Researcher: The target is a DUF7793 domain-containing protein from Sorangium cellulosum, and the binder is an antibody Fv.

Target sequence: MENSTAVTFSSGRVWLDDANGIVRVEFAPGTHQTLDVAREVIAGINSVIGGLRRPVLVDLTHVKVIERDARSFYGSPEATASWPAVAMLADSPLSTTIANIWLAVFSAIHGKRAKPYKIFSDEAAAVEWLKGFRS

Starting heavy and light chains: VH: EVQLLESGGGLVQPGGSLRLSCAASGLTINSPGMTWVRQAPGKGLEWVSGIIGKDDVTYYADSVKGRFTISRDNSKNTLYLQMNSLRAEDTAVYYCAKNEEDSQYFKYWGQGTLVTVSS VL: DIQMTQSPSSLSASVGDRVTITCRSSQGINKYLAWYQQKPEKAPQSLIYAASTLQSGVPSRFSGSGSGTDFTLTISNLQPEDFATYYCQQYLQNPITFGGGTKVEIK

Computed backbone of the complex, before any changes:
Amino acid sequence: MENSTAVTFSSGRVWLDDANGIVRVEFAPGTHQTLDVAREVIAGINSVIGGLRRPVLVDLTHVKVIERDARSFYGSPEATASWPAVAMLADSPLSTTIANIWLAVFSAIHGKRAKPYKIFSDEAAAVEWLKGFRS
Amino acid sequence: EVQLLESGGGLVQPGGSLRLSCAASGLTINSPGMTWVRQAPGKGLEWVSGIIGKDDVTYYADSVKGRFTISRDNSKNTLYLQMNSLRAEDTAVYYCAKNEEDSQYFKYWGQGTLVTVSS
Amino acid sequence: DIQMTQSPSSLSASVGDRVTITCRSSQGINKYLAWYQQKPEKAPQSLIYAASTLQSGVPSRFSGSGSGTDFTLTISNLQPEDFATYYCQQYLQNPITFGGGTKVEIK
């Protein structure tokens, strides 16, 4: 049965975690982050937040590759407008490398002082950090 | 046997430029990524710059952003660090370092090349 | 940035001693922590990665433990070649950061 608060697409899903007041993003195993995938992710986030800004938890543990176009799109004003902070989950050398690539993109575009982006290997710690950004 | 050999260090005046090289043997440098770490005389280790990932994503310490550029030439199996607008605080031994995997701890280190920035 | 704090900054010990060096991170880094040994005028050498995994060729008298924010390097039965400076390093999140170092000196 489809969850009315979740958006599912071929490469993953996005949903509102009401209990914690955050948006969650997960990917199908082995996902290549193309521009099309990135657009689906942002559309999904915008659909579940209902015009509000909400912190986002992104699970990168299943992502294998992030393409240059996708990296640029995630750093764009269009993509970043809807959240005050992002936590990235990484649990392996590969997913840690992917997470640091995203961090480099965000840091280059948004500057160090707006450090609303962090990498976590512990989901509970990520959720607690994100709760500080709820409005 | 993996060996990393730095070169290009020397004495330079403030505002000057140097290009460091790190020649690798026993493996290719195009994957996994490579890093420059420096150590000022009598001080600890400081990460300077690195390349990771398939698309050569570059990182820089805040202290060198805009002045240093990391690059590599796969045909020569060599990593470079172009250092511009050098300052006295850039004086250090510069090491190149590498792992066999994508992890950013460093199994292999070169012997270092000394950069001295002084009037 | 993730700050790494080592203690002590220096210690004196005798051959045969057990020494303990601690490293604390400013945020949780799971087990993404490495230890290095550096002798005067030499390059650092990798000792431990993933908090507790010995690098190949490293004697078993070296051990690492910890996860999260608190980490320990232990040298049992200290040998003359172990008098050096030791550094911890986190590799969860860029920028890569090192501890300030712990110099182990002969008593």

Where does the antibody sit?

Modeller: Mainly on the target helix carrying Thr97, Asn100 and Ile101, and the neighbouring strand around Ile119. Numbering is sequential along each chain, and antibody residues are marked heavy or light. Every structure and outcome here is computed, with binding judged by scoring predicted interfaces.

Researcher: Take heavy D102Y with light Y91N/L92F. Heavy Asp102 makes a backbone hydrogen bond to target Thr97 and light Tyr91 grazes Thr96. Light Leu92 lies against Ile119, its backbone bonding to Asn100.

Modeller: This mutant is inferior by the score, so the starting design remains the incumbent. No reliable pose emerges, leaving the cause unclear.

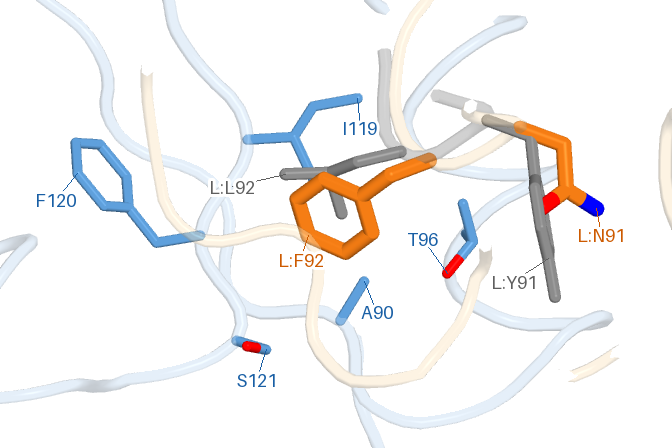
Light L92F/Y91N near target Thr96 and Ile119, with old side chains gray, new ones orange and target residues blue. In every panel, a dashed line is a polar contact in that particular model; the discussion ignores those that don't recur across predictions.

Researcher: What about heavy V57I with light N30S/Y32F/L92F? Heavy Val57 touches target Ile101, light Asn30 touches Ser121, and light Tyr32 hydrogen-bonds to the backbone of Asp91 and Ser92.

Modeller: The predicted effect is strongly positive, and this becomes the incumbent. Light Phe92 keeps the backbone bond and spans target Ile119, Phe120 and Ser121, while light Phe32 rests on Ser92 and Pro93. Heavy Ile57 adds Arg71. Broader nonpolar packing probably outweighs the lost hydrogen bonds, light Ser30's fainter contact and a lost salt bridge from heavy Asp62 to target Lys112.

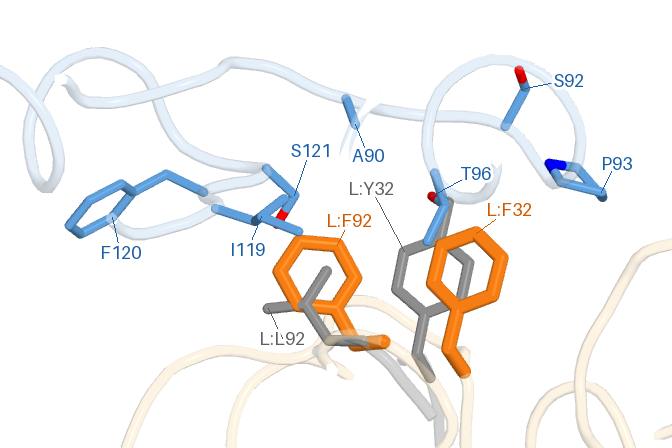
Light L92F/Y32F beside target Ser92, Pro93, Ile119 and Phe120.

Researcher: And heavy G53N/S103E with light Q27E? Heavy Gly53 has no consistent contact, heavy Ser103 brushes target Pro93, and light Gln27 hydrogen-bonds to Lys118 and the Ile119 backbone.

Modeller: They are expected to enhance affinity greatly, and all carry forward. Light Glu27 forms a salt bridge with target Lys118 and heavy Glu103 settles against Pro93. Heavy Asn53 makes no regular contact, and light Asn94 stops packing against Asn100. The charge pair is a plausible contributor, though it is not tested alone.

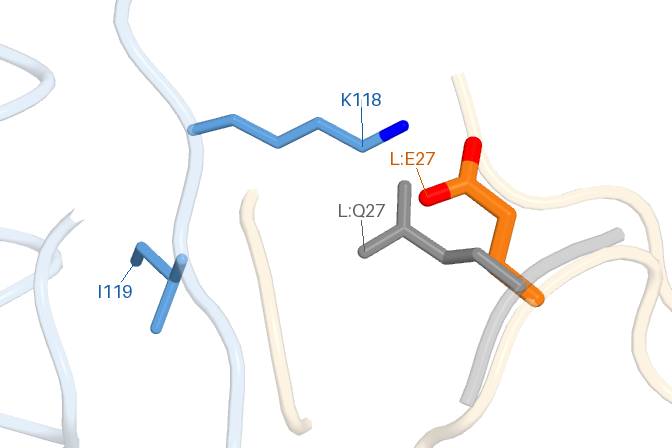
Light Q27E beside target Lys118 and Ile119.

Researcher: Consider heavy I52M/D102N with light F32L. Heavy Ile52 meets target Ile101, heavy Asp102 now only skims Thr97, and light Phe32 covers Asp91, Ser92, Pro93 and Thr96.

Modeller: The predicted effect is negative. Light Leu32 retains only target Thr96, suggesting that it cannot cover the patch as a flat ring does. Heavy Asn102 changes little, and new contacts from heavy Met52 to Asn100 and heavy Tyr59 to Leu103 and Ser107 do not compensate.

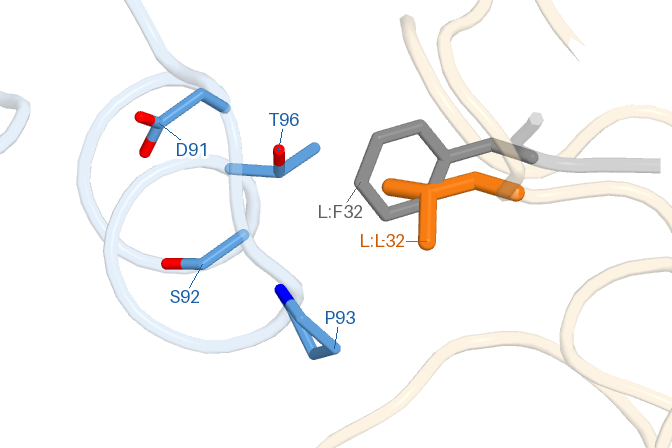
Light F32L near target Asp91, Ser92, Pro93 and Thr96.

Researcher: How does heavy Y59W with light Y91E/F92Y fare? Heavy Tyr59 rests on target Ala104, light Tyr91 grazes Thr96, and light Phe92 covers Ile119 through Ser121.

Modeller: It is predicted to destabilize the complex severely, and has no dependable pose. The enlarged side chains may crowd the interface, or the new charge may be poorly accommodated.

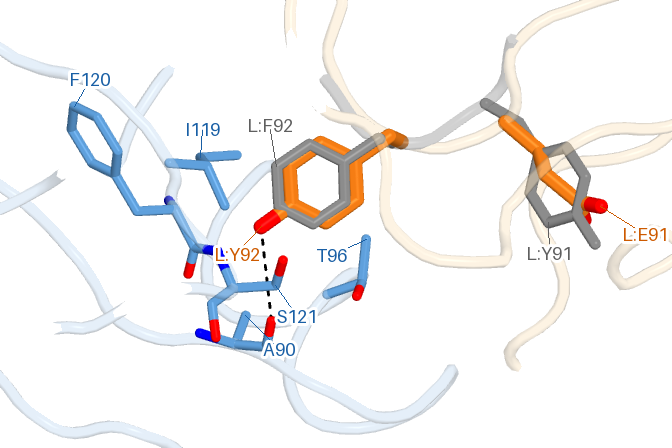
Light F92Y/Y91E near target Thr96, Ile119 and Phe120.

Researcher: Suppose heavy Y59W comes with light E27T/F92N, changing the partners of target Ala104, Lys118 and the Ile119 patch.

Modeller: That is far inferior by the score, again without a settled pose. Threonine cannot form the salt bridge and asparagine offers little nonpolar surface, so either could add to any cost of the tryptophan.

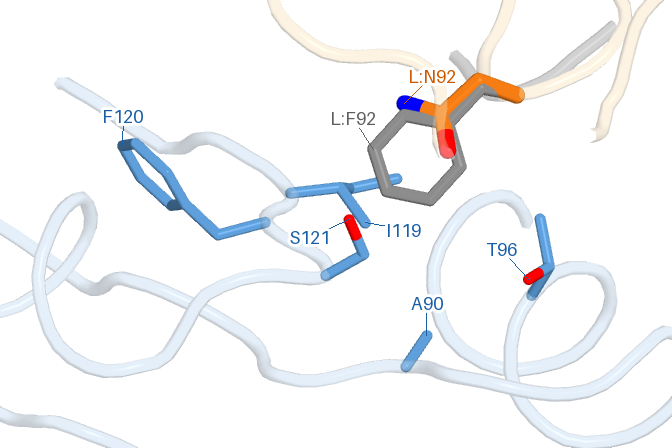
Light F92N, overlaid on the earlier pose, near target Ile119 and Phe120.

Researcher: What of heavy I57R/Y59R with light F92V? Heavy Ile57 contacts target Arg71 and Ile101, heavy Tyr59 contacts Ala104, and light Phe92 lies along the strand.

Modeller: Affinity is expected to fall sharply, and the placement is uncertain. Positive charges near target Arg71 may be repelled, and valine is probably too short to replace the ring.

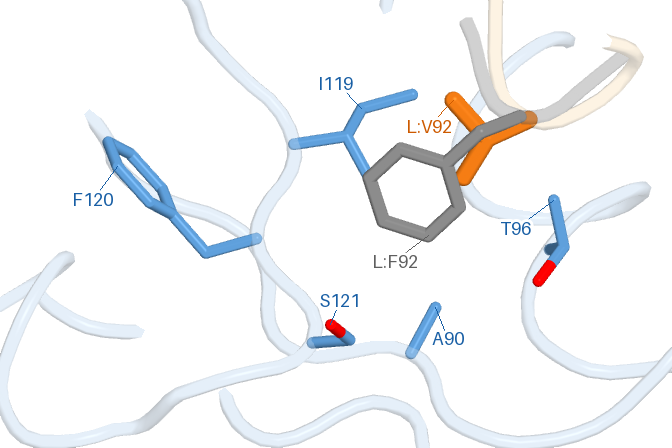
Light F92V, overlaid on the earlier pose, near target Ile119 and Phe120.

Researcher: Take heavy I57V with light E27N/F32N/N94Y. The old residues meet, in order, target Arg71 and Ile101, Lys118, the Pro93 patch, and Asn100 through a backbone bond.

Modeller: The predicted effect is strongly negative. Heavy Val57 only brushes target Arg71 and Ala104, light Asn27 loses the salt bridge, and light Asn32 scarcely reaches Thr96. Light Tyr94 adds packing on Asn100 and heavy Tyr59 bonds to its backbone, but the three weakened contacts apparently matter more.

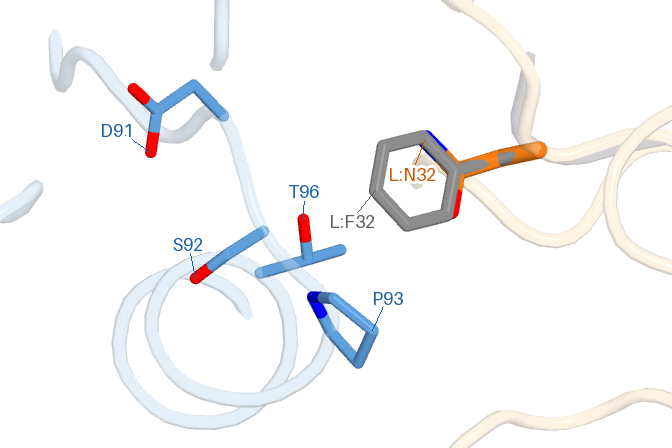
Light F32N near target Asp91, Ser92, Pro93 and Thr96.

Researcher: And heavy I52F with light Y91R/F92S, where the old residues touch target Ile101, Thr96 faintly, and the strand?

Modeller: By the score it is far inferior, with no trustworthy pose. Serine likely gives up the strand packing, while the other replacements may fit badly against the helix.

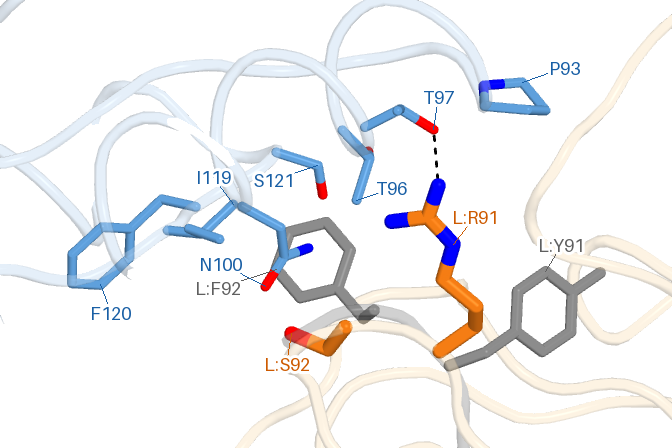
Light F92S/Y91R near target Thr96, Asn100 and Ile119.

Researcher: What about heavy I52A/I57V with light N94K? Both isoleucines touch target Ile101, and the light Asn94 backbone bonds to Asn100.

Modeller: These are expected to reduce affinity greatly. The pose is unresolved, but shortening both isoleucines could leave target Ile101 poorly covered, and the lysine may contribute too.

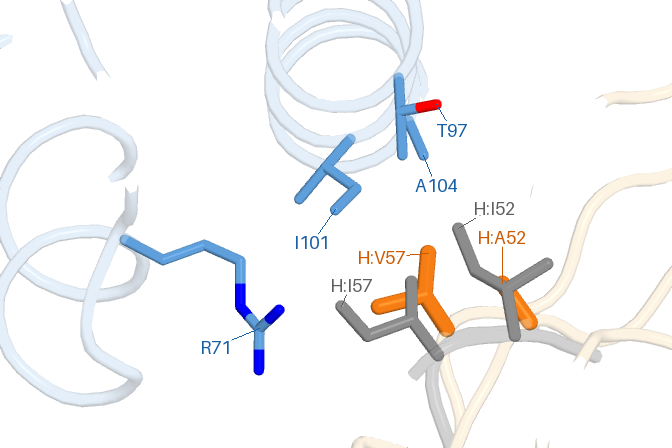
Heavy I57V/I52A near target Arg71, Ile101 and Ala104.

Researcher: Consider heavy D102A with light F92G/Q93N. Heavy Asp102 skims target Thr97 and light Phe92 covers the strand. Light Gln93 lies against Leu103 and Ile119, bonding to the latter's backbone.

Modeller: Severe destabilization is predicted, and no clear pose forms. Glycine removes the ring and loosens the loop, while asparagine may be too short for glutamine's hydrogen bond.

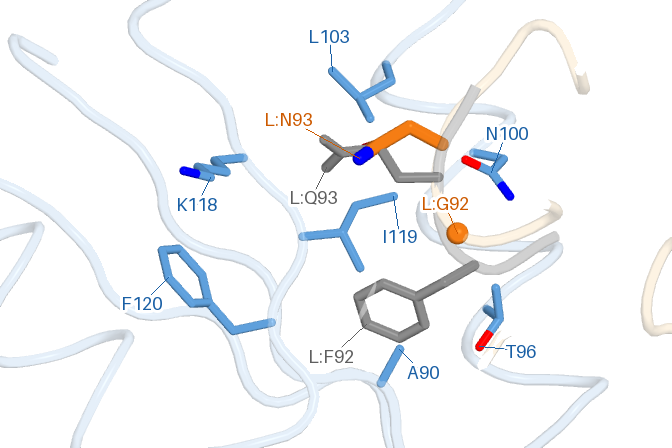
Light F92G/Q93N near target Asn100, Leu103 and Ile119.

Researcher: How about heavy D55E/E103A with light Q93F? Heavy Asp55 forms salt bridges with target Arg68 and Arg71, heavy Glu103 touches Pro93, and light Gln93 bonds to Ile119.

Modeller: This mutant scores as far inferior and cannot be placed reliably. Phenylalanine cannot make glutamine's side-chain bond, alanine offers less contact, and glutamate may misplace the charge.

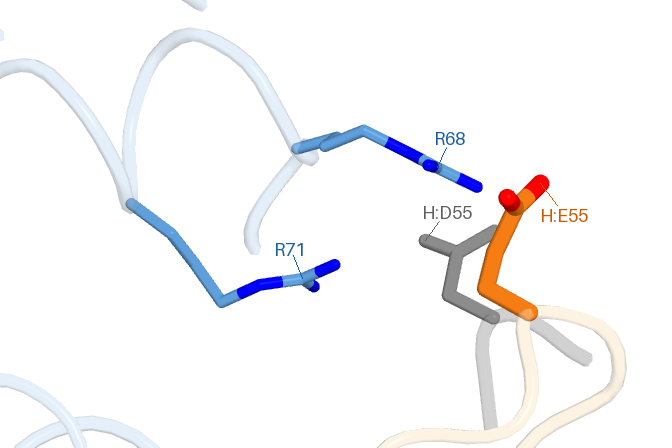
Heavy D55E, overlaid on the earlier pose, beside target Arg68 and Arg71.

Researcher: And heavy I57Q with light Q93N/N94H? The old residues meet, in order, target Arg71 and Ile101, Leu103 and Ile119, and Asn100.

Modeller: A large loss of affinity is expected, with no convincing pose. A polar group by target Ile101 and a shorter reach toward Ile119 are both possible causes.

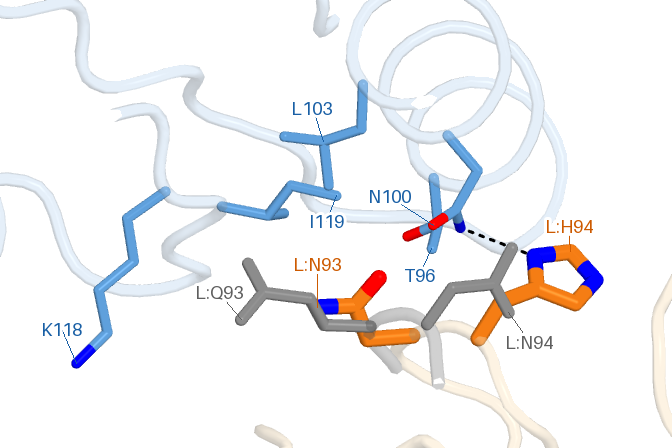
Light Q93N/N94H near target Asn100, Leu103 and Ile119.

Researcher: Take heavy I52R/Y59G with light F32W, replacing the contacts to target Ile101, Ala104 and the Pro93 patch.

Modeller: The predicted effect is heavily negative and the pose indeterminate. Putting a charge by target Ile101 while uncovering Ala104 could suffice, so the tryptophan cannot be judged.

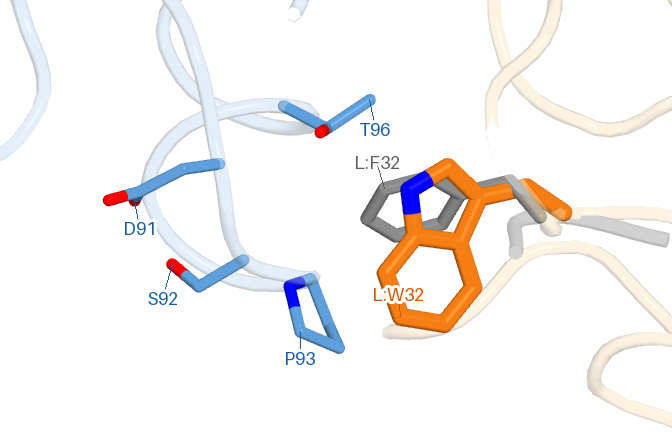
Light F32W near target Asp91, Ser92, Pro93 and Thr96.

Researcher: What of heavy T28S/K54E with light N94L? Neither heavy residue has a lasting contact, and light Asn94 makes its backbone bond to target Asn100.

Modeller: This is predicted to stabilize the complex and becomes the incumbent. Light Leu94 keeps the bond and adds packing on target Asn100. Heavy Asn53 gains Ile101, heavy Ile57 shifts from Ile101 to Val105, and light Phe92 gains Thr96. Heavy Ser28 and Glu54 make no regular contact, though the charge reversal may suit the target's arginines. The credit cannot be divided.

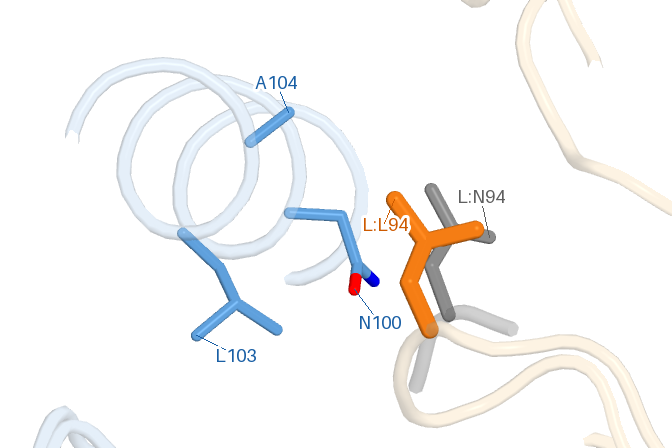
Light N94L near target Asn100, Leu103 and Ala104.

Researcher: Consider heavy Y59L with light F32L/F92T. These rings cover, in order, target Ala104 and Ser107, the Pro93 patch, and Thr96 plus the strand.

Modeller: Replacing them is expected to reduce affinity greatly. No firm pose results, probably because three broad contacts shrink together.

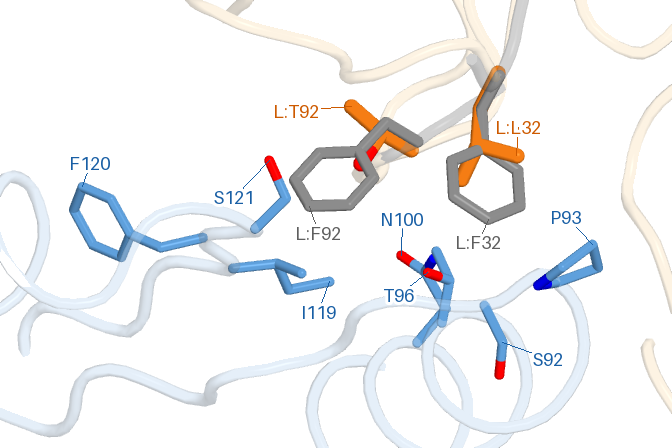
Light F92T/F32L near target Pro93, Thr96, Ile119 and Phe120.

Researcher: And heavy N53T/D55E with light F92M? Heavy Asn53 touches target Ile101, heavy Asp55 pairs with both arginines, and light Phe92 spans Thr96 and the strand.

Modeller: It is inferior by the score. Heavy Thr53 keeps target Ile101 and heavy Tyr59 gains Leu103, but heavy Glu55 pairs only with Arg71. Light Met92 holds the strand yet loses Thr96, and light Phe32 loses Asp91. The missing salt bridge and reduced packing probably account for the decline.

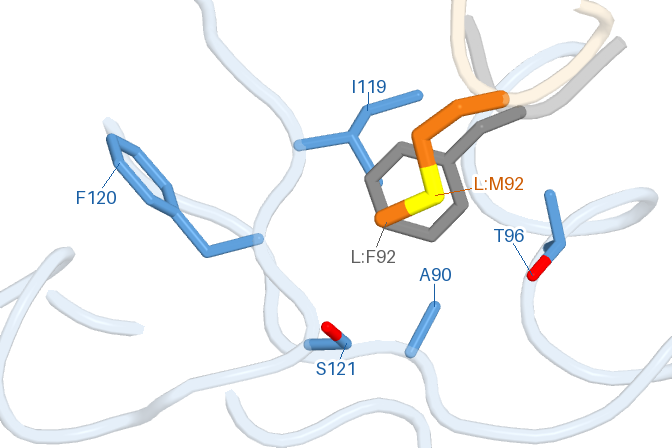
Light F92M near target Thr96, Ile119, Phe120 and Ser121.

Researcher: Which design is best overall?

Modeller: The incumbent carrying heavy T28S/G53N/K54E/V57I/S103E and light Q27E/N30S/Y32F/L92F/N94L. It is far superior to the start by the score, with a confidently predicted interface.

Final sequences: VH: EVQLLESGGGLVQPGGSLRLSCAASGLSINSPGMTWVRQAPGKGLEWVSGIINEDDITYYADSVKGRFTISRDNSKNTLYLQMNSLRAEDTAVYYCAKNEEDEQYFKYWGQGTLVTVSS VL: DIQMTQSPSSLSASVGDRVTITCRSSEGISKFLAWYQQKPEKAPQSLIYAASTLQSGVPSRFSGSGSGTDFTLTISNLQPEDFATYYCQQYFQLPITFGGGTKVEIK

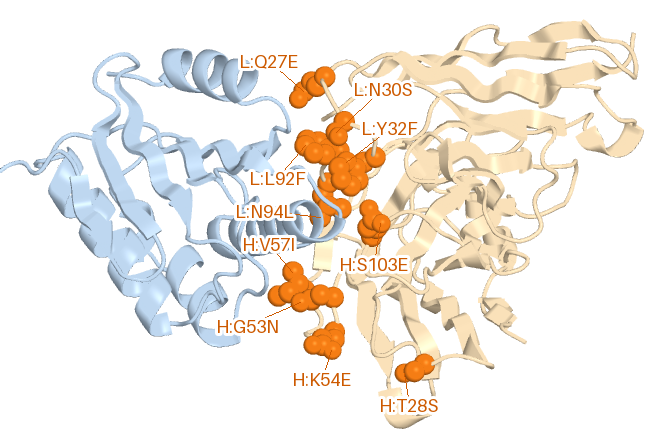
The whole final complex, with the target pale blue, the binder pale orange and side chains that differ from the start as orange spheres.

Researcher: So what does this target want from a binder?

Modeller: The predictions favor phenylalanine at light 92, over target Thr96 and Ile119 through Ser121, and at light 32, over the Pro93 patch. Light Gln93 bonds to the Ile119 backbone, while the backbones of light 92 and 94 hold Asn100, with leucine at 94 adding packing. Along the helix, they favor heavy Ile52 against target Ile101, with heavy Ile57 and Tyr59 around Ala104. Acids meet the target's basic residues: heavy Asp55 for Arg68 and Arg71, and light Glu27 for Lys118.

They disfavor shrinking the rings, adding positive charge along the helix, and replacing heavy Tyr59, light Tyr91 or light Gln93. Because every mutant combines replacements, these preferences are inferred from recurring patterns and modelled contacts.